The target is an IrrE N-terminal-like domain-containing protein from Gammaproteobacteria.

Target sequence: MTISEPDVLRIRDVGWPCLEALLNPAGLSISQVDEGCAIPGSHWGDEEAGLIQHALYARLDTPVHSVLHEAGHWLLMSEARRAALHTDAKGSAVEEMAVCYLQILMGDLVPDMGWQRMCQDMDRWGYSFRLGNTRAWLQDDADDALDYLAQKLSHTHGIPGLQIRAPGGGVLQQDDDGGTHVETTHLGTTS

Starting binder sequence: MDEADILQEYLREKYPDKYAYRLQRLFHKYRKKLIESGKPFEELFEEFKREAEEIVKELEAEE

Predicted complex (target, then binder):
């Protein structure tokens, strides 16, 4: 019987150019690896993203969550660590949680994805958060991760549009006649 | 609830969230094993639980 892969967004679904536009200004290049070929610098192997120095390697079947997780590690690294980096982007447990938060924030900057779909993809891929899912963790138990990002991420990181704050914290719409409140968070949204 | 959901729920209930990224790779490995190995689920689940404990012990020692 046919066995399906997890239904997560991959680079081919969102497009290579949007990831370049997001990551290149920070000084992280993204290099495309041909289908079926091993990804240089990939710690987990298979279709997962790889890091060597200032380059991220990926295939069109690489999940967006994998790209942004590895990019998150790279963004939190010192220049010395980046220069010596080959595959092993491993961080402390606190750093790993902060990277999970950061990949969600960057997911909101991917036009065909958004932070909510990033959370779903993380769940589908197998991230296991005690509160039941990634979104619940993000909303109720991620303050230390956010604090770590606010302390450790360079103010000159270079990611266009990135704001280190809880996603979905936009302007609330009030409906005094008993309607549904709609929260809107979009960079560039105009009334 | 399919067998992959059982594996993920086990990790979610048993281990702290700070290990979620490291444990997701183990989940992904065993999701593929459920499909490809032909082994009974109970055998795979026992292997999965042992490997998860080994990973967590290593992570705890690094702290």
């Amino acid at each position: 019987m046919t066995i399906s892969e997890p239904d997560v967004l991959r680079i081919r679904d969102v497009g290579w150019p949007c990831l370049e536009a997001l990551l290149n200004p920070a000084g992280l290049s993204i290099s495309q690896v041909d289908e079926g070929c091993a990804i240089p610098g990939s710690h987990w192997g298979d279709e997962e993203a790889g890091l060597i120095q200032h380059a991220l390697y990926a295939r069109l079947d690489t999940p967006v969550h994998s790209v942004l997780h590895e990019a998150g590690h790279w963004l939190l690294m010192s220049e010395a660590r980046r220069a010596a980096l080959h595959t092993d982007a491993k961080g402390s447990a606190v750093e790993e949680m902060a990277v999970c938060y950061l990949q969600i924030l960057m997911g909101d900057l991917v036009p065909d994805m958004g932070w909510q779909r990033m959370c779903q993809d993380m769940d589908r891929w197998g991230y296991s958060f005690r509160l039941g899912n990634t979104r619940a963790w993000l909303q109720d138990d991620a303050d230390d991760a956010l604090d770590y990002l606010a302390q450790k991420l360079s103010h000159t990181h270079g990611i266009p549009g990135l704001q280190i704050r809880a996603p979905g914290g936009g302007v609330l719409q009030q409906d005094d006649d008993g309607g549904t409140h709609v929260e809107t968070t979009h960079l560039g949204t105009t009334s | 609830m399919d067998e992959a959901d059982i594996l993920q729920e086990y990790l979610r209930e048993k281990y702290p969230d700070k290990y979620a990224y490291r444990l997701q790779r183990l989940f992904h490995k065993y999701r593929k094993k459920l499909i490809e190995s032909g082994k009974p689920f109970e055998e795979l689940f026992e292997e999965f639980k042992r490997e998860a404990e080994e990973i967590v012990k290593e992570l705890e020692a690094e702290e």

All structures and outcomes described here are computational predictions, and none has been confirmed by experiment.

## Step 1: R25I + R31K

In the binder's second helix, Arg25 forms a salt bridge with target Asp46, packs against Trp44 and hydrogen-bonds to its backbone. Binder Arg31 reaches the target's Ser4 backbone and Pro6. The pair of substitutions is predicted to impair binding, and the starting design remains the parent. The variant cannot be placed reliably on the target. Isoleucine cannot form a salt bridge, a plausible cost, although either substitution could be responsible.

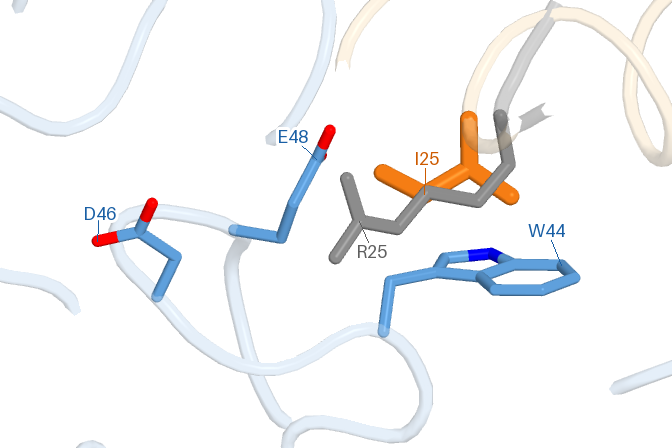
R25I beside target Trp44, Asp46 and Glu48, with the old side chain gray, the new one orange and target residues blue. Each close-up shows one of several predicted models, with close polar atoms joined by dashes; the discussion ignores those that don't recur across predictions.

## Step 2: K18N

Binder Lys18, early in the second helix, lies against target Ala93 and Met97. With asparagine there, the design comes out behind in the prediction, and its position on the target becomes uncertain. Lysine's long hydrocarbon stem may cover this nonpolar patch in a way that a short amide cannot.

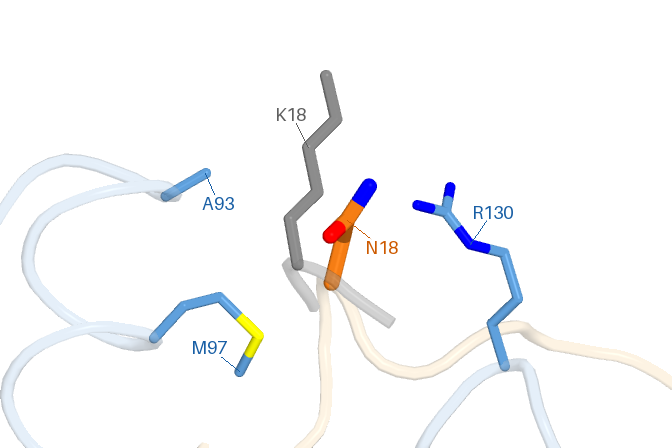
K18N with target Ala93, Met97 and Arg130.

## Step 3: Q24M + F27L

On the same helix, binder Gln24 hydrogen-bonds to target Trp125 and touches Gly126, while binder Phe27 rests on both. Together the substitutions are predicted to improve binding greatly, and the variant becomes the parent. Met24 packs across target Trp125, Gly126 and Tyr127, and Leu27 touches only Gly126. Binder Arg25 gains a salt bridge with target Glu48. A flexible, nonpolar methionine probably suits this aromatic stretch, but its contribution cannot be separated from leucine's.

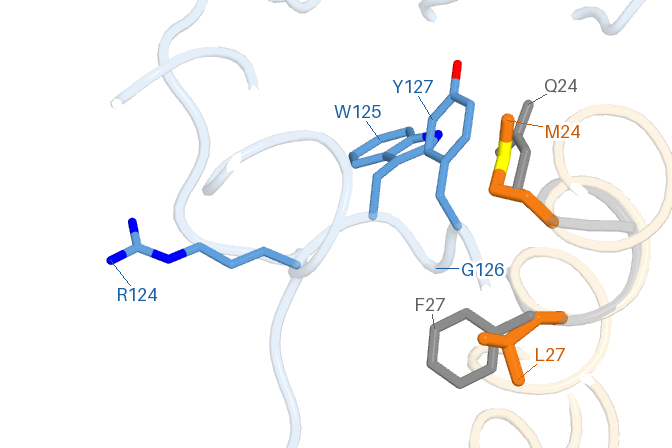
Q24M + F27L with target Arg124, Trp125, Gly126 and Tyr127.

## Step 4: K14W

Lys14, at the end of the binder's first helix, hydrogen-bonds through its own backbone to target Arg130. Tryptophan here is expected to hurt considerably, so it is discarded. Trp14 makes no lasting contact with the target. Since the original bond did not involve the side chain, the contacts leave the size of this loss unexplained.

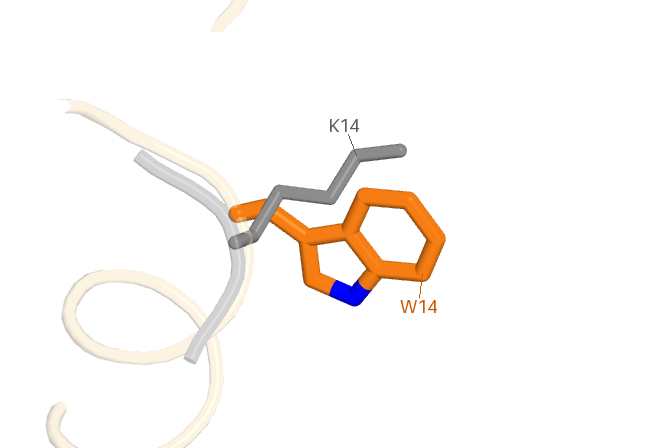
K14W, with no target residue near enough to be drawn.

## Step 5: R22F

In the current parent, Arg22 of the second helix only grazes target Trp44. The phenylalanine variant falls far behind in the prediction and has no dependable bound arrangement. So faint a contact explains little. In the starting design, however, Arg22 pairs with target Glu96, suggesting polar surroundings that may not suit an aromatic ring.

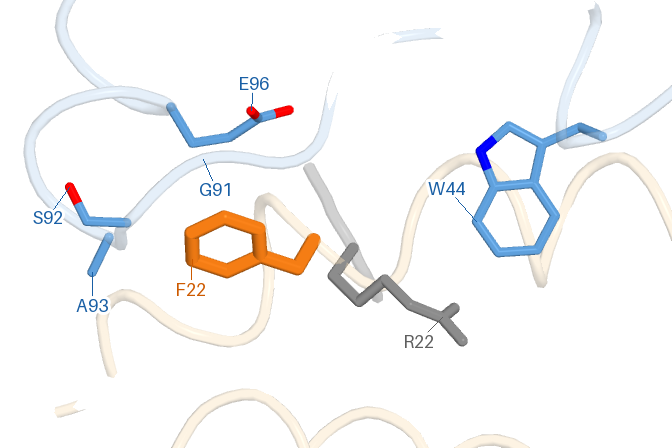
R22F with target Trp44, Gly91, Ser92, Ala93 and Glu96.

## Step 6: R12Y + E36F

From the first helix, binder Arg12 lies along target Ser128, Phe129, Arg130 and Gly132, hydrogen-bonding to the backbones of Phe129 and Gly132. Binder Glu36, in the second helix, has no persistent target contact. The combination is predicted to impair binding severely and is dropped. No reliable complex emerges. A rigid tyrosine probably cannot reproduce arginine's bonds along this loop, though Phe36 may also contribute.

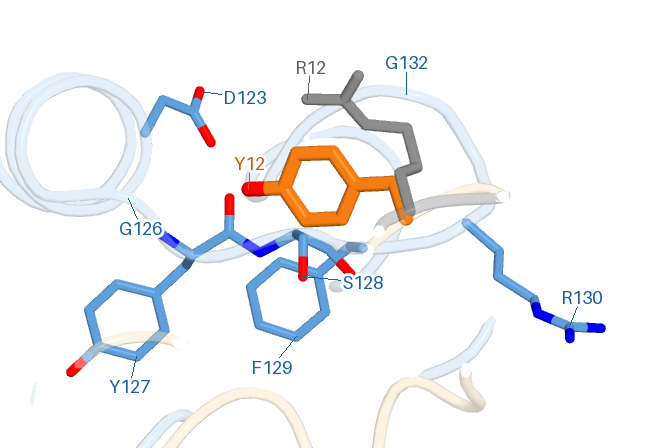
R12Y, laid onto the parent's pose, with target Asp123 and the loop residues Gly126 to Arg130 and Gly132.

## Step 7: R22W + R25K

Binder Arg22 is at the margin of target Trp44, while binder Arg25 packs against Trp44 and Glu48 and forms a salt bridge with the latter. Replacing both is expected to hurt badly, and the parent stands. How the variant would sit is unresolved. Lysine preserves the charge at position 25, whereas tryptophan repeats the aromatic change of step 5, so position 22 alone might account for the loss.

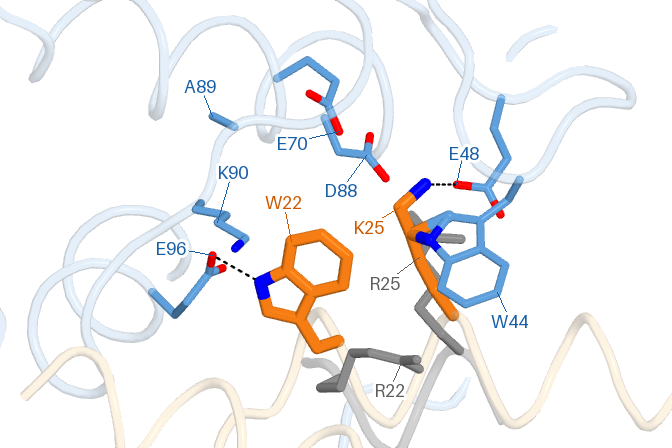
R22W + R25K among target residues including Trp44, Glu48, Lys90 and Glu96.

## Step 8: Q8K + R12K

Binder Gln8 hydrogen-bonds to the backbones of target Asp123 and Tyr127 and touches Gly126. One turn along the first helix, Arg12 bonds to the target backbone at Phe129 and Gly132. The double lysine variant comes out far behind in the prediction. Lys8 retains the Asp123 bond but loses the one to Tyr127, and Lys12 merely packs against Phe129 and Arg130. A single amino group seems a poor replacement for the amide and guanidinium groups, which can each bridge separate backbone sites.

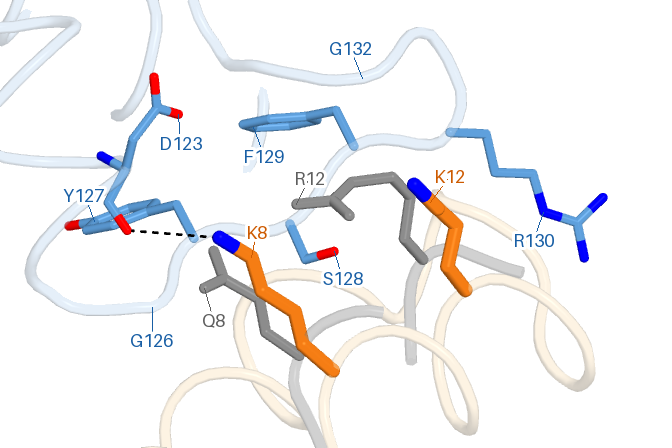
Q8K + R12K with target Asp123, Tyr127, Ser128, Phe129, Arg130 and Gly132.

## Step 9: D17S

At the start of the second helix, binder Asp17 touches target Phe129 and Arg130 and hydrogen-bonds to the Arg130 backbone. It also lies near the negatively charged target Asp141. Serine is predicted to improve binding and is carried forward. Ser17 keeps the hydrogen bond and the Phe129 contact, and binder Leu11 and Ala20 now reach target Ser128. The likely benefit is that a small, neutral hydroxyl preserves the bond while removing the repulsion.

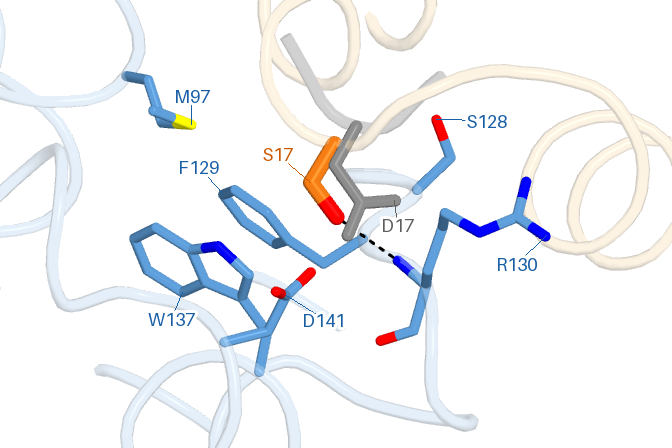
D17S with target Phe129, Arg130, Trp137 and Asp141.

## Step 10: P16Q + M24E

Pro16, in the loop between the binder's first two helices, brushes target Arg130, and binder Met24 covers target Trp125 to Tyr127. These substitutions are expected to hurt substantially and are not kept. Gln16 remains peripheral. Glu24 hydrogen-bonds to Trp125 and still touches Gly126 and Tyr127, but brings a negative charge close to target Glu48. That repulsion is a likely cause, although losing proline could also loosen the binder's loop.

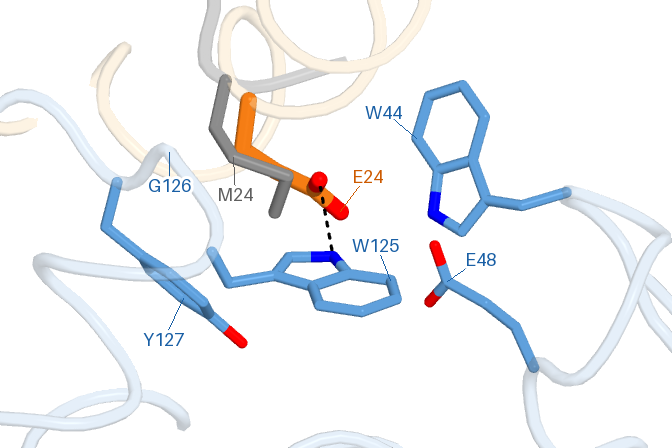
M24E with target Trp44, Glu48, Trp125, Gly126 and Tyr127.

## Step 11: K18Q + A20V

Binder Lys18 spans target Ala93 and Met97, and binder Ala20 sits against target Ser128 and Phe129. The prediction puts this variant far behind the parent. Gln18 reaches only Ala93. Val20 adds a contact with target Tyr127, but binder Leu11 loses target Ser128 and binder Tyr21 loses target Cys100. The branched valine may push the helix away, or the shorter residue at position 18 may support it less well.

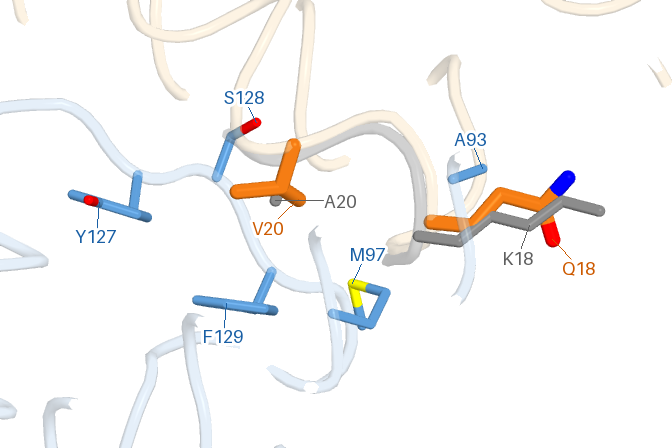
K18Q + A20V with target Ala93, Met97, Tyr127, Ser128 and Phe129.

## Step 12: A20K + L34F

Binder Ala20 faces target Ser128 and Phe129, while Leu34, farther along the second helix, touches target Ile3. A large impairment of binding is predicted, and the parent is unchanged. The variant finds no well-defined placement. Together with step 11, this suggests little room at position 20, although neither step tests that position alone.

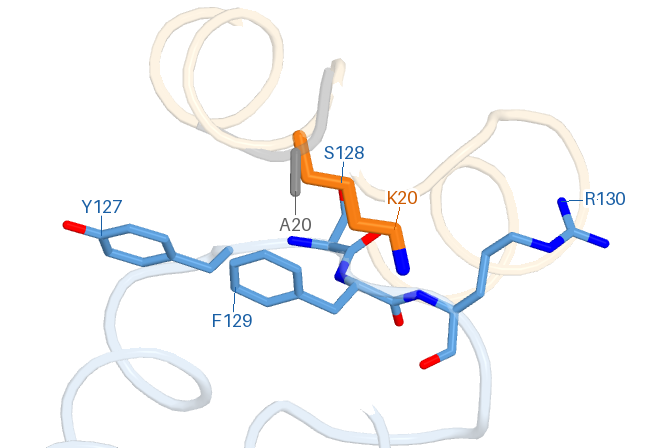
A20K, laid onto the parent's pose, with target Tyr127, Ser128, Phe129 and Arg130.

## Step 13: R12N

Binder Arg12 now forms a salt bridge with target Asp123, in addition to packing against Ser128, Phe129 and Gly132 and bonding to the Gly132 backbone. Asparagine is expected to hurt markedly and is rejected. Asn12 bonds to the backbones of Phe129 and Gly132, but loses the salt bridge and the packing against Phe129. Given the tyrosine and lysine variants as well, the site appears to need arginine's combination of reach, charge and multiple hydrogen-bond donors.

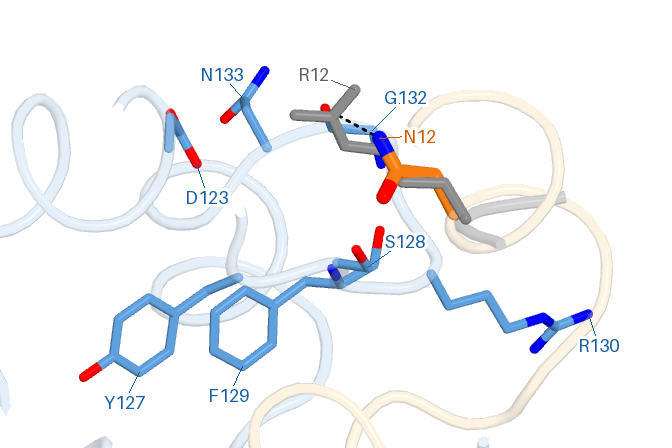
R12N with target Asp123, Ser128, Phe129, Arg130 and Gly132.

## Step 14: K18L + I35T

Binder Lys18 rests on target Ala93 and Met97, and Ile35, late in the second helix, on target Ile3. This variant comes out far behind in the prediction. Leu18 keeps both contacts and adds target Val94, whereas Thr35 leaves Ile3 and only skims target Met1. The cost may lie in that lost hydrophobic contact, or in removing lysine's length and charge. Extra nonpolar contact at position 18 does not rescue the pair.

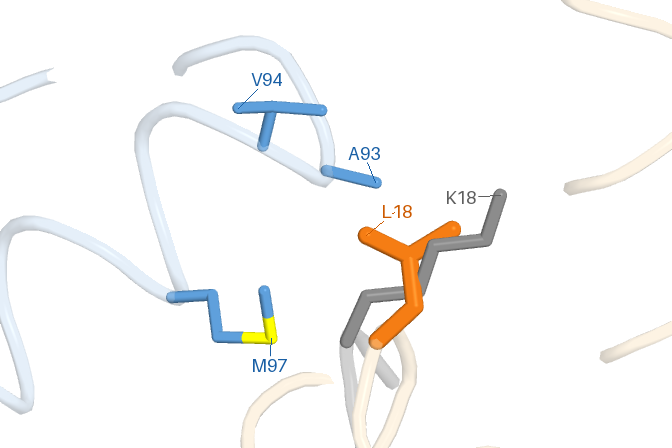
K18L with target Ala93, Val94 and Met97.

## Step 15: R31I

In this parent, binder Arg31 hydrogen-bonds from the second helix to the backbones of target Arg124 and Trp125. Isoleucine is predicted to impair binding, so arginine stays. Ile31 has no stable target contact. Its short, nonpolar side chain cannot donate hydrogen bonds, and their loss probably explains the result.

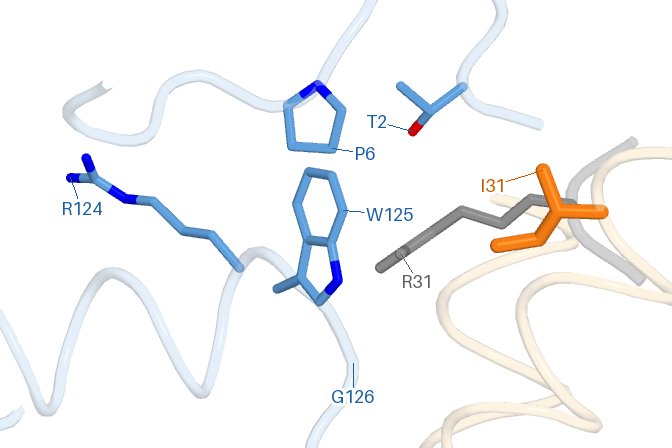
R31I with target Thr2, Pro6, Arg124, Trp125 and Gly126.

## Step 16: D5E + H28R

Asp5, in the binder's first helix, makes no regular contact with the target. His28, in the second, packs against target Trp125 and hydrogen-bonds to both its side chain and its backbone. The variant comes out ahead in the prediction and becomes the parent. Glu5 also stays clear of the target, while Arg28 keeps the packing and the backbone bond. The contacts do not explain the gain. Arginine may suit the nearby acidic target residues, or glutamate may stabilize the binder's helix.

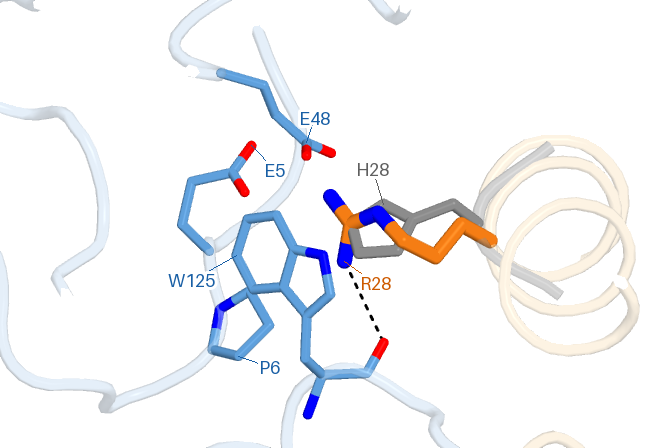
H28R with target Glu5, Pro6, Glu48 and Trp125.

## Step 17: Q8V + R25L

Binder Gln8 bonds to the backbones of target Asp123 and Tyr127, and binder Arg25 packs against target Trp44 while pairing with Glu48. The two nonpolar replacements are expected to hurt and are not adopted. Val8 only touches target Gly126. Leu25 packs against target His43 and bonds through its backbone to Trp44, but the Glu48 salt bridge disappears, as does that between binder Arg12 and target Asp123. New contacts elsewhere, including a salt bridge from binder Arg28 to target Glu47, apparently do not compensate.

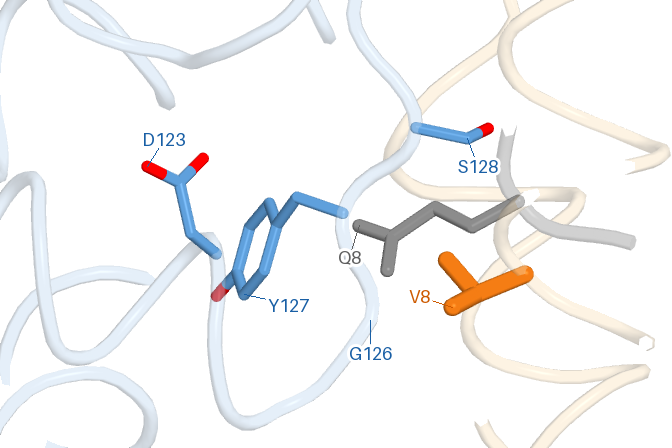
Q8V with target Asp123, Gly126, Tyr127 and Ser128.

## The resulting design

The best design comes from step 16 and carries D5E + D17S + Q24M + F27L + H28R. It is predicted to bind far better than the starting design, with a confidently modelled interface.

Final binder sequence: MDEAEILQEYLREKYPSKYAYRLMRLLRKYRKKLIESGKPFEELFEEFKREAEEIVKELEAEE

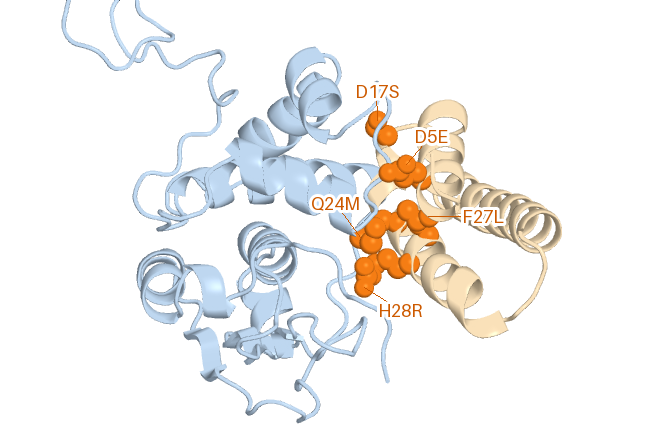
The final complex, with the target pale blue, the binder pale orange and side chains that differ from the start shown as orange spheres.

## What the predictions favor

The interface centers on the target stretch from Asp123 to Gly132, whose exposed backbone offers hydrogen-bond partners. The predictions favor binder Gln8, Arg12 and Arg31 here, with single substitutions supporting both arginines. At position 17 they favor a small, neutral serine that bonds to target Arg130 without repelling Asp141. Flexible, nonpolar Met24 and long, basic Arg28 suit the surface around target Trp125, although they are introduced alongside Leu27 and Glu5, respectively.

Beside this stretch, binder Tyr21, never substituted, contacts target Trp44, His69, Glu96, Cys100 and Tyr127. Binder Arg25 and Lys32 pair with target Glu48 and Asp46, binder Lys18 covers target Ala93 and Met97, and binder Ile35 meets target Ile3.

The predictions disfavor aromatic residues at binder position 22, tryptophan at 14 and replacement of Lys18. On the weaker evidence of paired substitutions, they also argue against acidic residues at 24, anything larger than alanine at 20 and the loss of Arg25.